Scientist: The target is the divalent-cation tolerance protein CutA from Crateriforma.

Target sequence: MNNSVAAMVQVVTTVETSEQSEQLAGQLLDARLAACIQVDGPIRSHYVWKETRQSANEYRLVIKTRSELTESLVRRLSEIHPYETPEILVTPVIWAAKDYLAWVREQTDGA

Starting nanobody, numbered sequentially along the chain: QVQLVETGGGLVQAGGSLRLSCATSGFISSRGYKGWYRQAPGKERELVASINKNGFPLYADSVKGRFTISRDNAKNTISLEMNSLKPDDTAVYYCNIKEDYKGRDNNWGQGTQVTVSS

All structures and binding outcomes here are computed predictions rather than measurements.

What does Y33F/K98R/K102E do? The binder's Tyr33 hydrogen-bonds to target Gln20 and rests on Pro82, while Lys98 and Lys102 form salt bridges with target Glu16 and Glu58.

Colleague: The predicted effect is negative, and no reliable pose emerges. Glu102 would face an acidic partner, so repulsion may contribute.

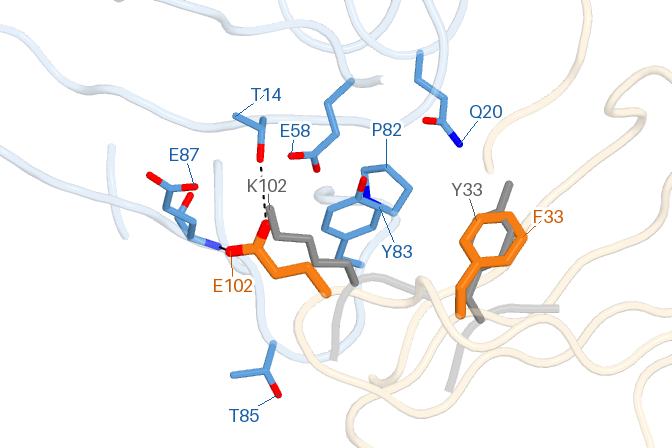
K102E and Y33F near target Gln20, Glu58 and Pro82, with old side chains gray, new ones orange and target residues blue. The close-ups each come from a single predicted structure, whose polar contacts are dashed; the text goes by what most predictions agree on, which may be fewer bonds.

Scientist: And Y33T/L58I? Besides Tyr33, this changes CDR2's Leu58, which lies against target Gln23, Leu24 and Pro82.

Colleague: The modelled interface holds about level, so the starting design remains the running best. Thr33 hydrogen-bonds to the target's Pro82 backbone, and Ile58 meets Gln20, Gln23 and Pro82. The aromatic ring at 33 seems dispensable.

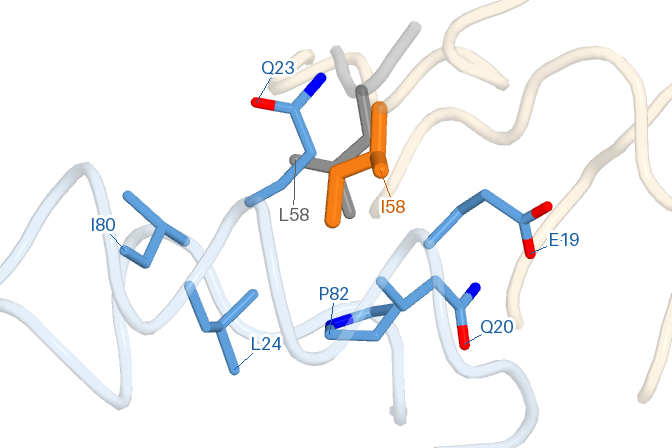
L58I beside target Gln20, Gln23, Leu24 and Pro82.

Scientist: In K53S/N54D/Y101W, the original Lys53 and Asn54 hydrogen-bond to the target backbone at Glu84 and Ser78. Tyr101 touches target Tyr47 and pairs backbones with Thr85.

Colleague: The predicted effect is strongly negative, leaving the binder's placement uncertain. Aspartate cannot donate asparagine's hydrogen bond to a backbone carbonyl, which is one possible cause.

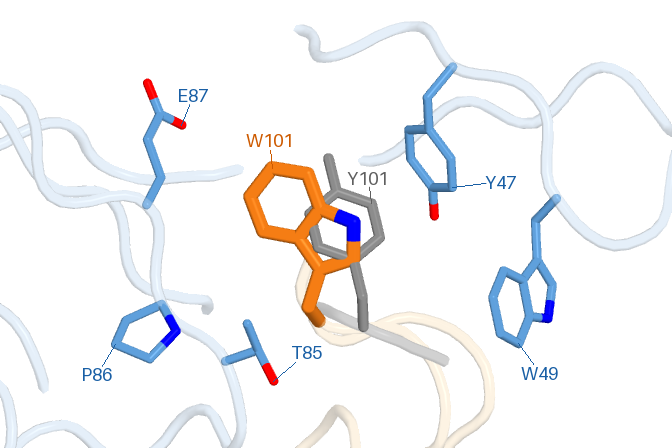
Y101W near target Tyr47, Trp49 and Thr85.

Scientist: What about Y33K/Y101F/K102E, at the contacts with target Gln20, Tyr47 and Glu58 respectively?

Colleague: The modelled interface deteriorates, without a dependable pose. Charge reversal at 102 is again a suspect, though it never appears alone.

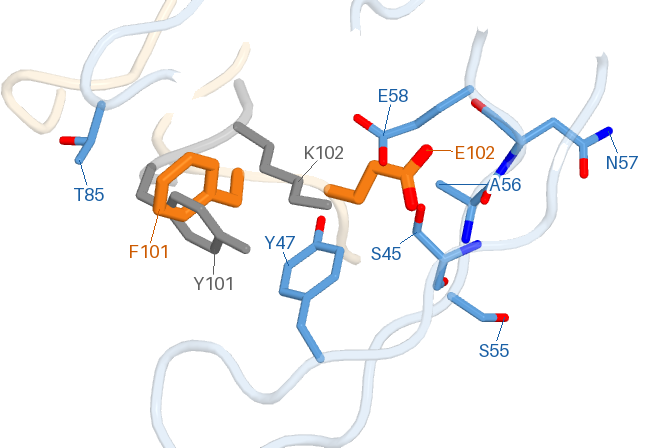
Y101F and K102E laid onto the earlier pose, near target Tyr47, Glu58 and Thr85.

Scientist: N52S/L58G alters Asn52, which hydrogen-bonds to the target backbone at Glu79 and His81, and Leu58, which covers Gln23, Leu24 and Pro82.

Colleague: Here the predicted effect is negative, and the pose is unresolved. Serine may be too short to reach that backbone, and glycine offers no side chain for packing.

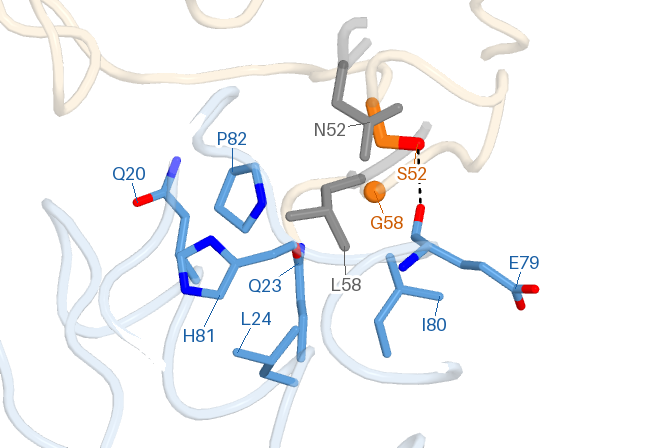
N52S and L58G near target Gln23, Glu79, His81 and Pro82.

Scientist: How does Y33L/Y101P fare? It replaces the tyrosine by target Gln20 and Pro82, and the one by Tyr47 and Thr85.

Colleague: The modelled interface improves greatly, making this the running best. Leu33 contacts target Glu16 and Tyr83, and Pro101 sits against Trp49. The binder's Arg31 also reaches Trp49 and pairs backbones with Glu84 and Thr85, although some polar contacts to Gln23 and Glu16 disappear. Proline may stiffen CDR3 while the smaller leucine lets CDR1 settle closer, but their contributions cannot be separated.

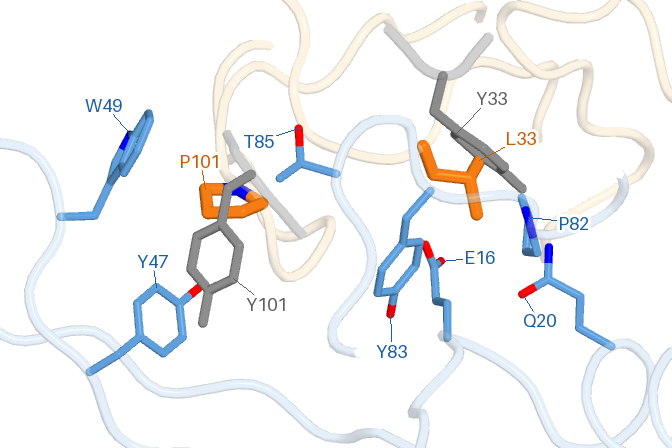
Y101P and Y33L among target Glu16, Tyr47, Trp49 and Tyr83.

Scientist: From there, L33S/D100N changes that leucine on target Glu16 and Tyr83, plus Asp100, which hydrogen-bonds to Tyr47 and touches Trp49.

Colleague: The predicted effect is strongly negative. Asn100 keeps the aspartate's contacts and Ser33 bonds to the target's Pro82 backbone, but CDR1 loses its backbone pairing with Glu84 and Thr85. Leucine's bulk may have supported that arrangement.

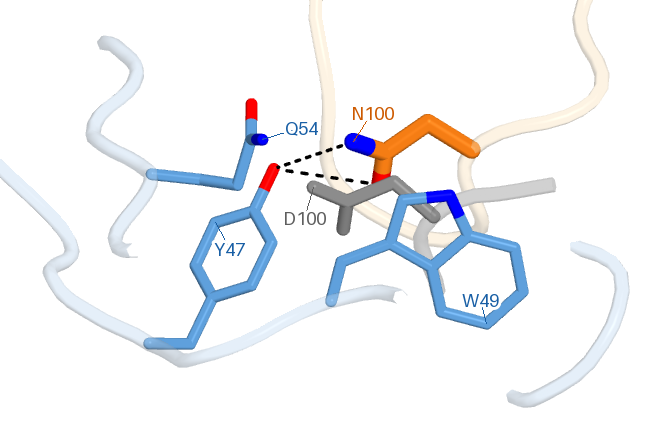
D100N beside target Tyr47 and Trp49.

Scientist: And G32K/E99Q? Gly32 pairs backbones with target Glu84, and Glu99 forms a salt bridge with target Lys50.

Colleague: The modelled interface deteriorates sharply. Lys32 finds no stable partner, Gln99 only grazes target Trp49 and Lys50, and the binder's Arg31 loses its backbone bonds. A long side chain may disturb CDR1, while neutral glutamine gives up the charge attraction.

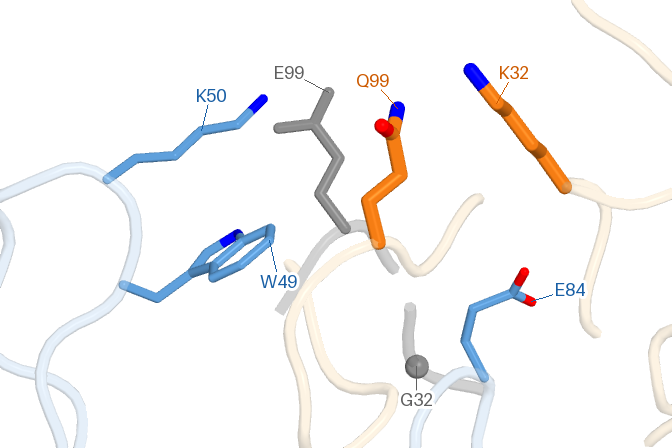
E99Q and G32K near target Trp49, Lys50 and Glu84.

Scientist: Consider K34Q/N54Y. Lys34 pairs with target Glu84's charge, and Asn54 now bonds to the target's Glu79 backbone.

Colleague: A large negative effect is predicted, with no trustworthy pose. Glutamine removes the charge, and tyrosine probably fits poorly where a small amide met the backbone.

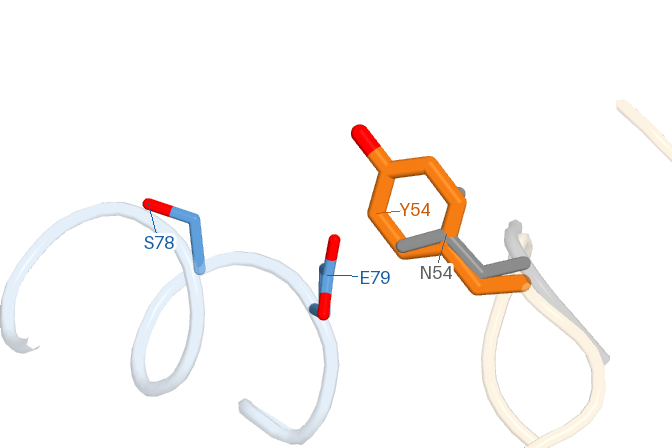
N54Y near target Ser78 and Glu79.

Scientist: S50T/N54P/R104K touches several hydrogen bonds: Ser50 to target Gln20, Asn54 to Glu79, and Arg104 to Gln54 and Ser55.

Colleague: The modelled interface deteriorates greatly. Thr50 and Pro54 keep only faint contact, and Lys104 retains just the bond to target Gln54. Proline has no hydrogen-bond donor, so it is one plausible contributor.

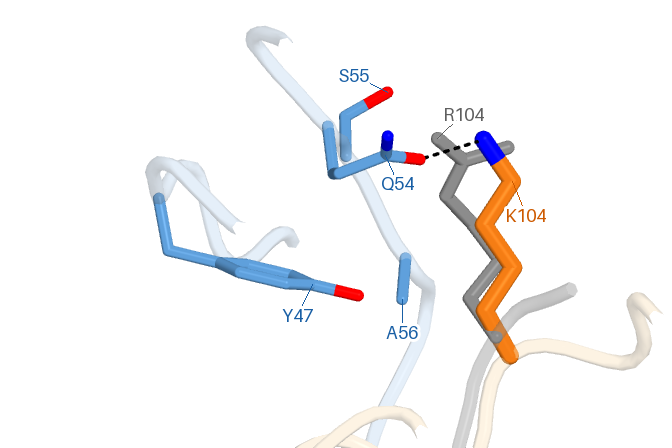
R104K near target Gln54, Ser55 and Ala56.

Scientist: What happens with K102S/G103N? Lys102 lies on target Tyr47 and bridges to Glu58 and Glu87, whereas Gly103 merely brushes Glu16.

Colleague: The predicted effect is strongly negative. Ser102 hardly reaches the target, and Asn103 has no lasting contact. Removing a long, positive side chain from this acidic patch is the likelier cause.

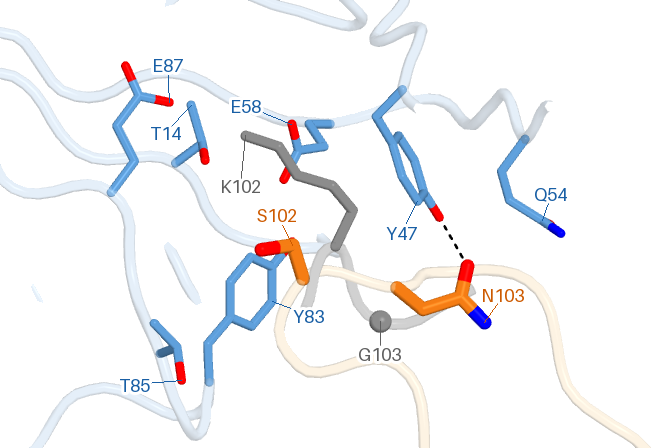
K102S and G103N near target Tyr47, Glu58 and Glu87.

Scientist: Then D100G/D105E? Asp100 contacts target Tyr47 and Trp49, while Asp105 has no steady partner at this stage.

Colleague: The modelled interface improves, and this becomes the running best. Glu105 hydrogen-bonds to target Trp49 and forms a salt bridge with Lys50, probably helped by its extra length. Gly100 makes little contact but may let the loop relax. The binder's Arg31 trades its Trp49 contact and backbone pairing for side-chain contacts with Glu84.

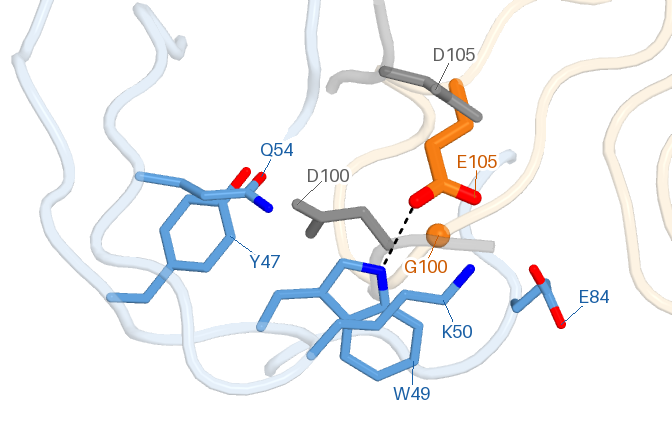
D100G and D105E near target Tyr47, Trp49 and Lys50.

Scientist: R31I/K34F/G100D replaces Arg31, salt-bridged to target Glu84, along with Lys34, now without a stable contact, and Gly100, which skims Trp49 and Glu84.

Colleague: The predicted effect is negative and large. Asp100 regains target Tyr47 and Trp49, but Ile31 scarcely touches Glu84 and Phe34 finds no partner. Losing positive charge near Glu84 may outweigh the recovered contacts.

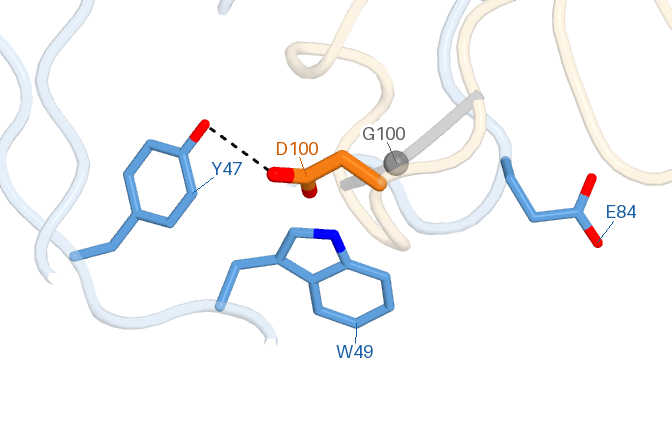
G100D near target Tyr47, Trp49 and Glu84.

Scientist: And F56G/K98I? Phe56 rests on target Gln27 and Ile80, and Lys98 again pairs with Glu16.

Colleague: The modelled interface deteriorates severely, and no convincing pose remains. The variant removes both a hydrophobic cover and a salt bridge, and either could matter.

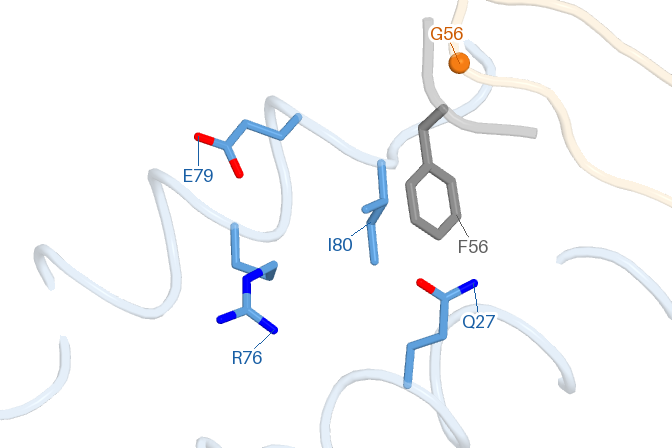
F56G near target Gln27 and Ile80.

Scientist: L58W/P101R enlarges Leu58, now against target Gln20 and Gln23, and Pro101, against Tyr47 and Trp49.

Colleague: A strongly negative effect is predicted, and the pose shifts. Trp58 keeps the same neighbours. Arg101 reaches target Thr14 and Glu58, but the binder's Lys102 loses its bridge to Glu58. Arginine may displace an existing interaction, and the loop also loses proline's rigidity.

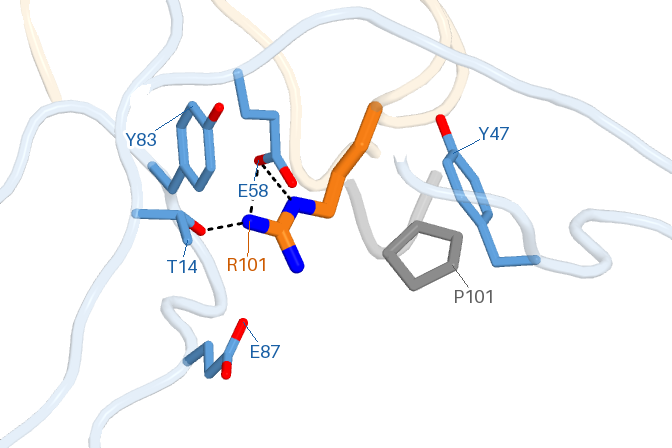
P101R near target Thr14, Tyr47 and Glu58, with the old binder laid onto the new pose.

Scientist: What of N54G/L58R? Asn54 bonds to the target backbone at Ser78 and Glu79, and Leu58 leans on Gln20 and Gln23.

Colleague: The modelled interface deteriorates greatly, with the docking left unclear. Glycine removes the bonding amide, and arginine may be too long and charged for leucine's place.

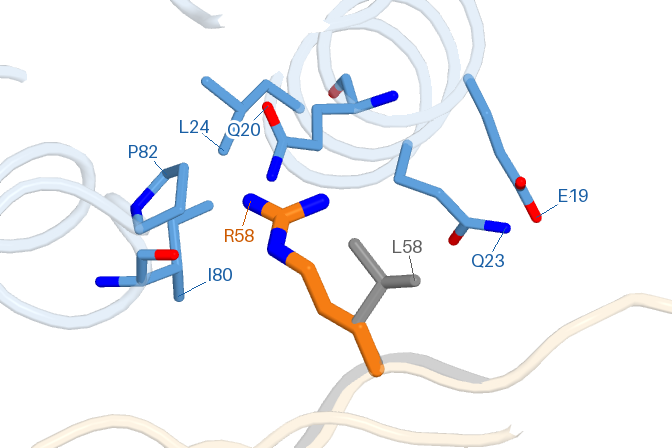
L58R laid onto the earlier pose, near target Gln20, Gln23 and Leu24.

Scientist: In G32V/K98R, the old glycine only grazes target Glu84, and the lysine bridges to Glu16.

Colleague: The predicted effect is negative. Val32 still grazes Glu84 and Arg98 keeps the salt bridge, so the contacts don't explain the result.

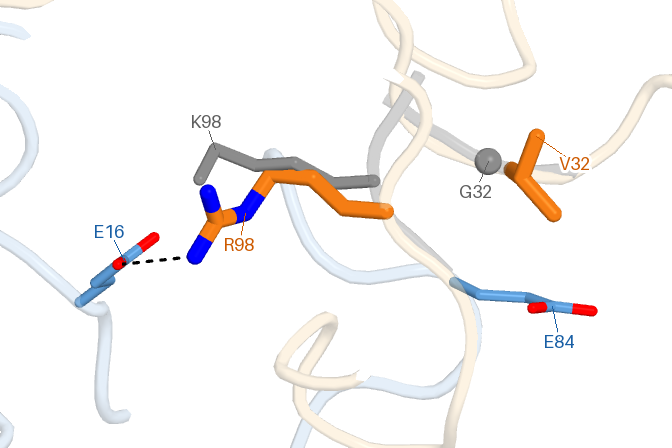
K98R and G32V near target Glu16 and Glu84.

Scientist: F56L/L58A shortens the side chain on target Gln27 and Ile80, and the one on Gln20 and Gln23.

Colleague: The modelled interface deteriorates sharply. Leu56 retains only target Ile80, and Ala58 hardly meets Gln23. These helices seem to need more hydrophobic bulk against them.

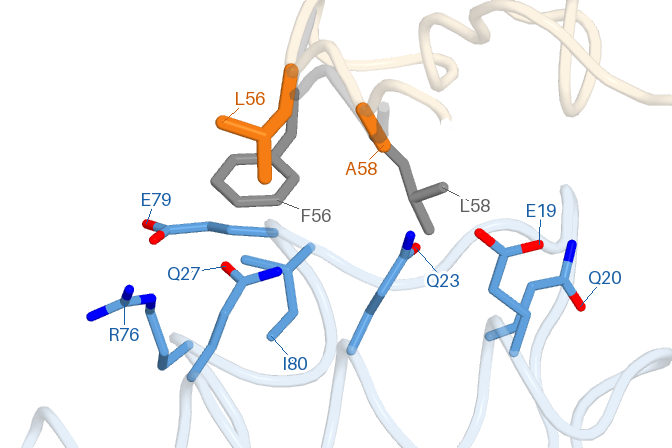
F56L and L58A near target Gln23, Gln27 and Ile80.

Scientist: And L58M/G103N/R104V? Leu58 touches target Gln20 and Gln23, Gly103 brushes Glu16, and Arg104 contacts Glu16, Ala56 and the Asn57 backbone.

Colleague: The predicted effect is positive, giving a new running best. Met58 lies on target Gln23, Asn103 hydrogen-bonds to Glu16 and touches Tyr83, and Val104 nestles against Trp49 and Gln54. Asn103 had no stable partner alongside Ser102, so its value probably depends on its neighbours. No single change can take the credit.

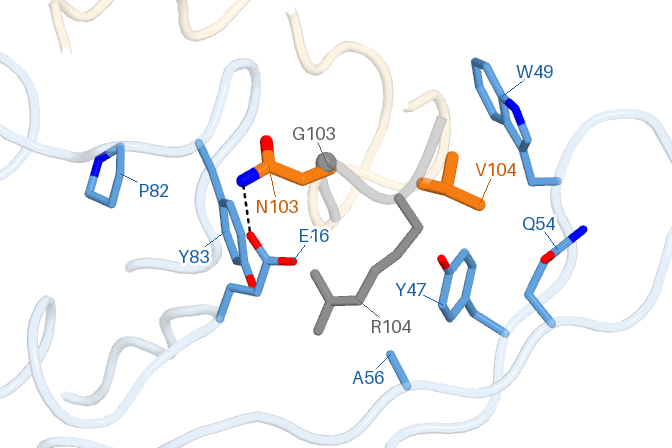
R104V and G103N among target Glu16, Trp49, Gln54 and Tyr83.

Scientist: Which design comes out best overall?

Colleague: That one, carrying Y33L/L58M/D100G/Y101P/G103N/R104V/D105E. Its modelled interface is confident and greatly improved over the start.

Final sequence: QVQLVETGGGLVQAGGSLRLSCATSGFISSRGLKGWYRQAPGKERELVASINKNGFPMYADSVKGRFTISRDNAKNTISLEMNSLKPDDTAVYYCNIKEGPKNVENNWGQGTQVTVSS

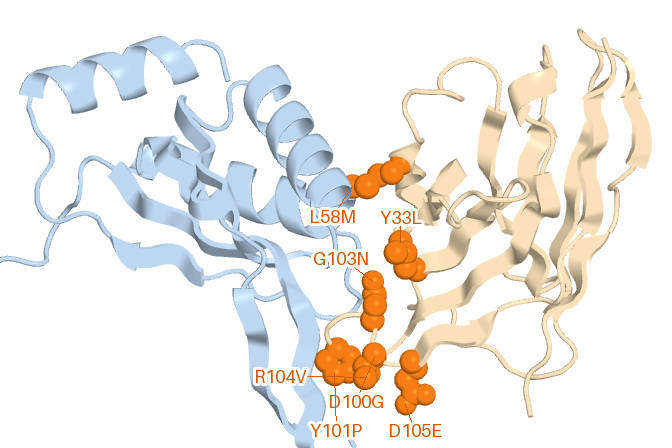
The whole final complex, with the target pale blue, the binder pale orange and side chains that differ from the start as orange spheres.

Scientist: So what does this target want from a binder?

Colleague: The predictions favor positive side chains facing its acids: binder Arg31 at Glu84, Lys98 at Glu16 and Lys102 at Glu58. Conversely, Glu105 suits target Lys50 and Trp49. The target's exposed backbone from Ser78 to His81 takes small amides, Asn52 and Asn54, while Lys53 bonds to the backbone at Glu84.

For packing, they favor the binder's Phe56 over Gln27 and Ile80, a medium hydrophobic residue at 58 against Gln23, and Leu33 on Pro82. In CDR3, compact Pro101 and Val104 suit target Trp49, with flexible Gly100 nearby and Asn103 reaching Glu16.

They disfavor variants that remove those charges or amides, shrink 56, put very small or very large residues at 58, or replace Gly32. Since every variant combines changes, these single-position preferences remain inferences.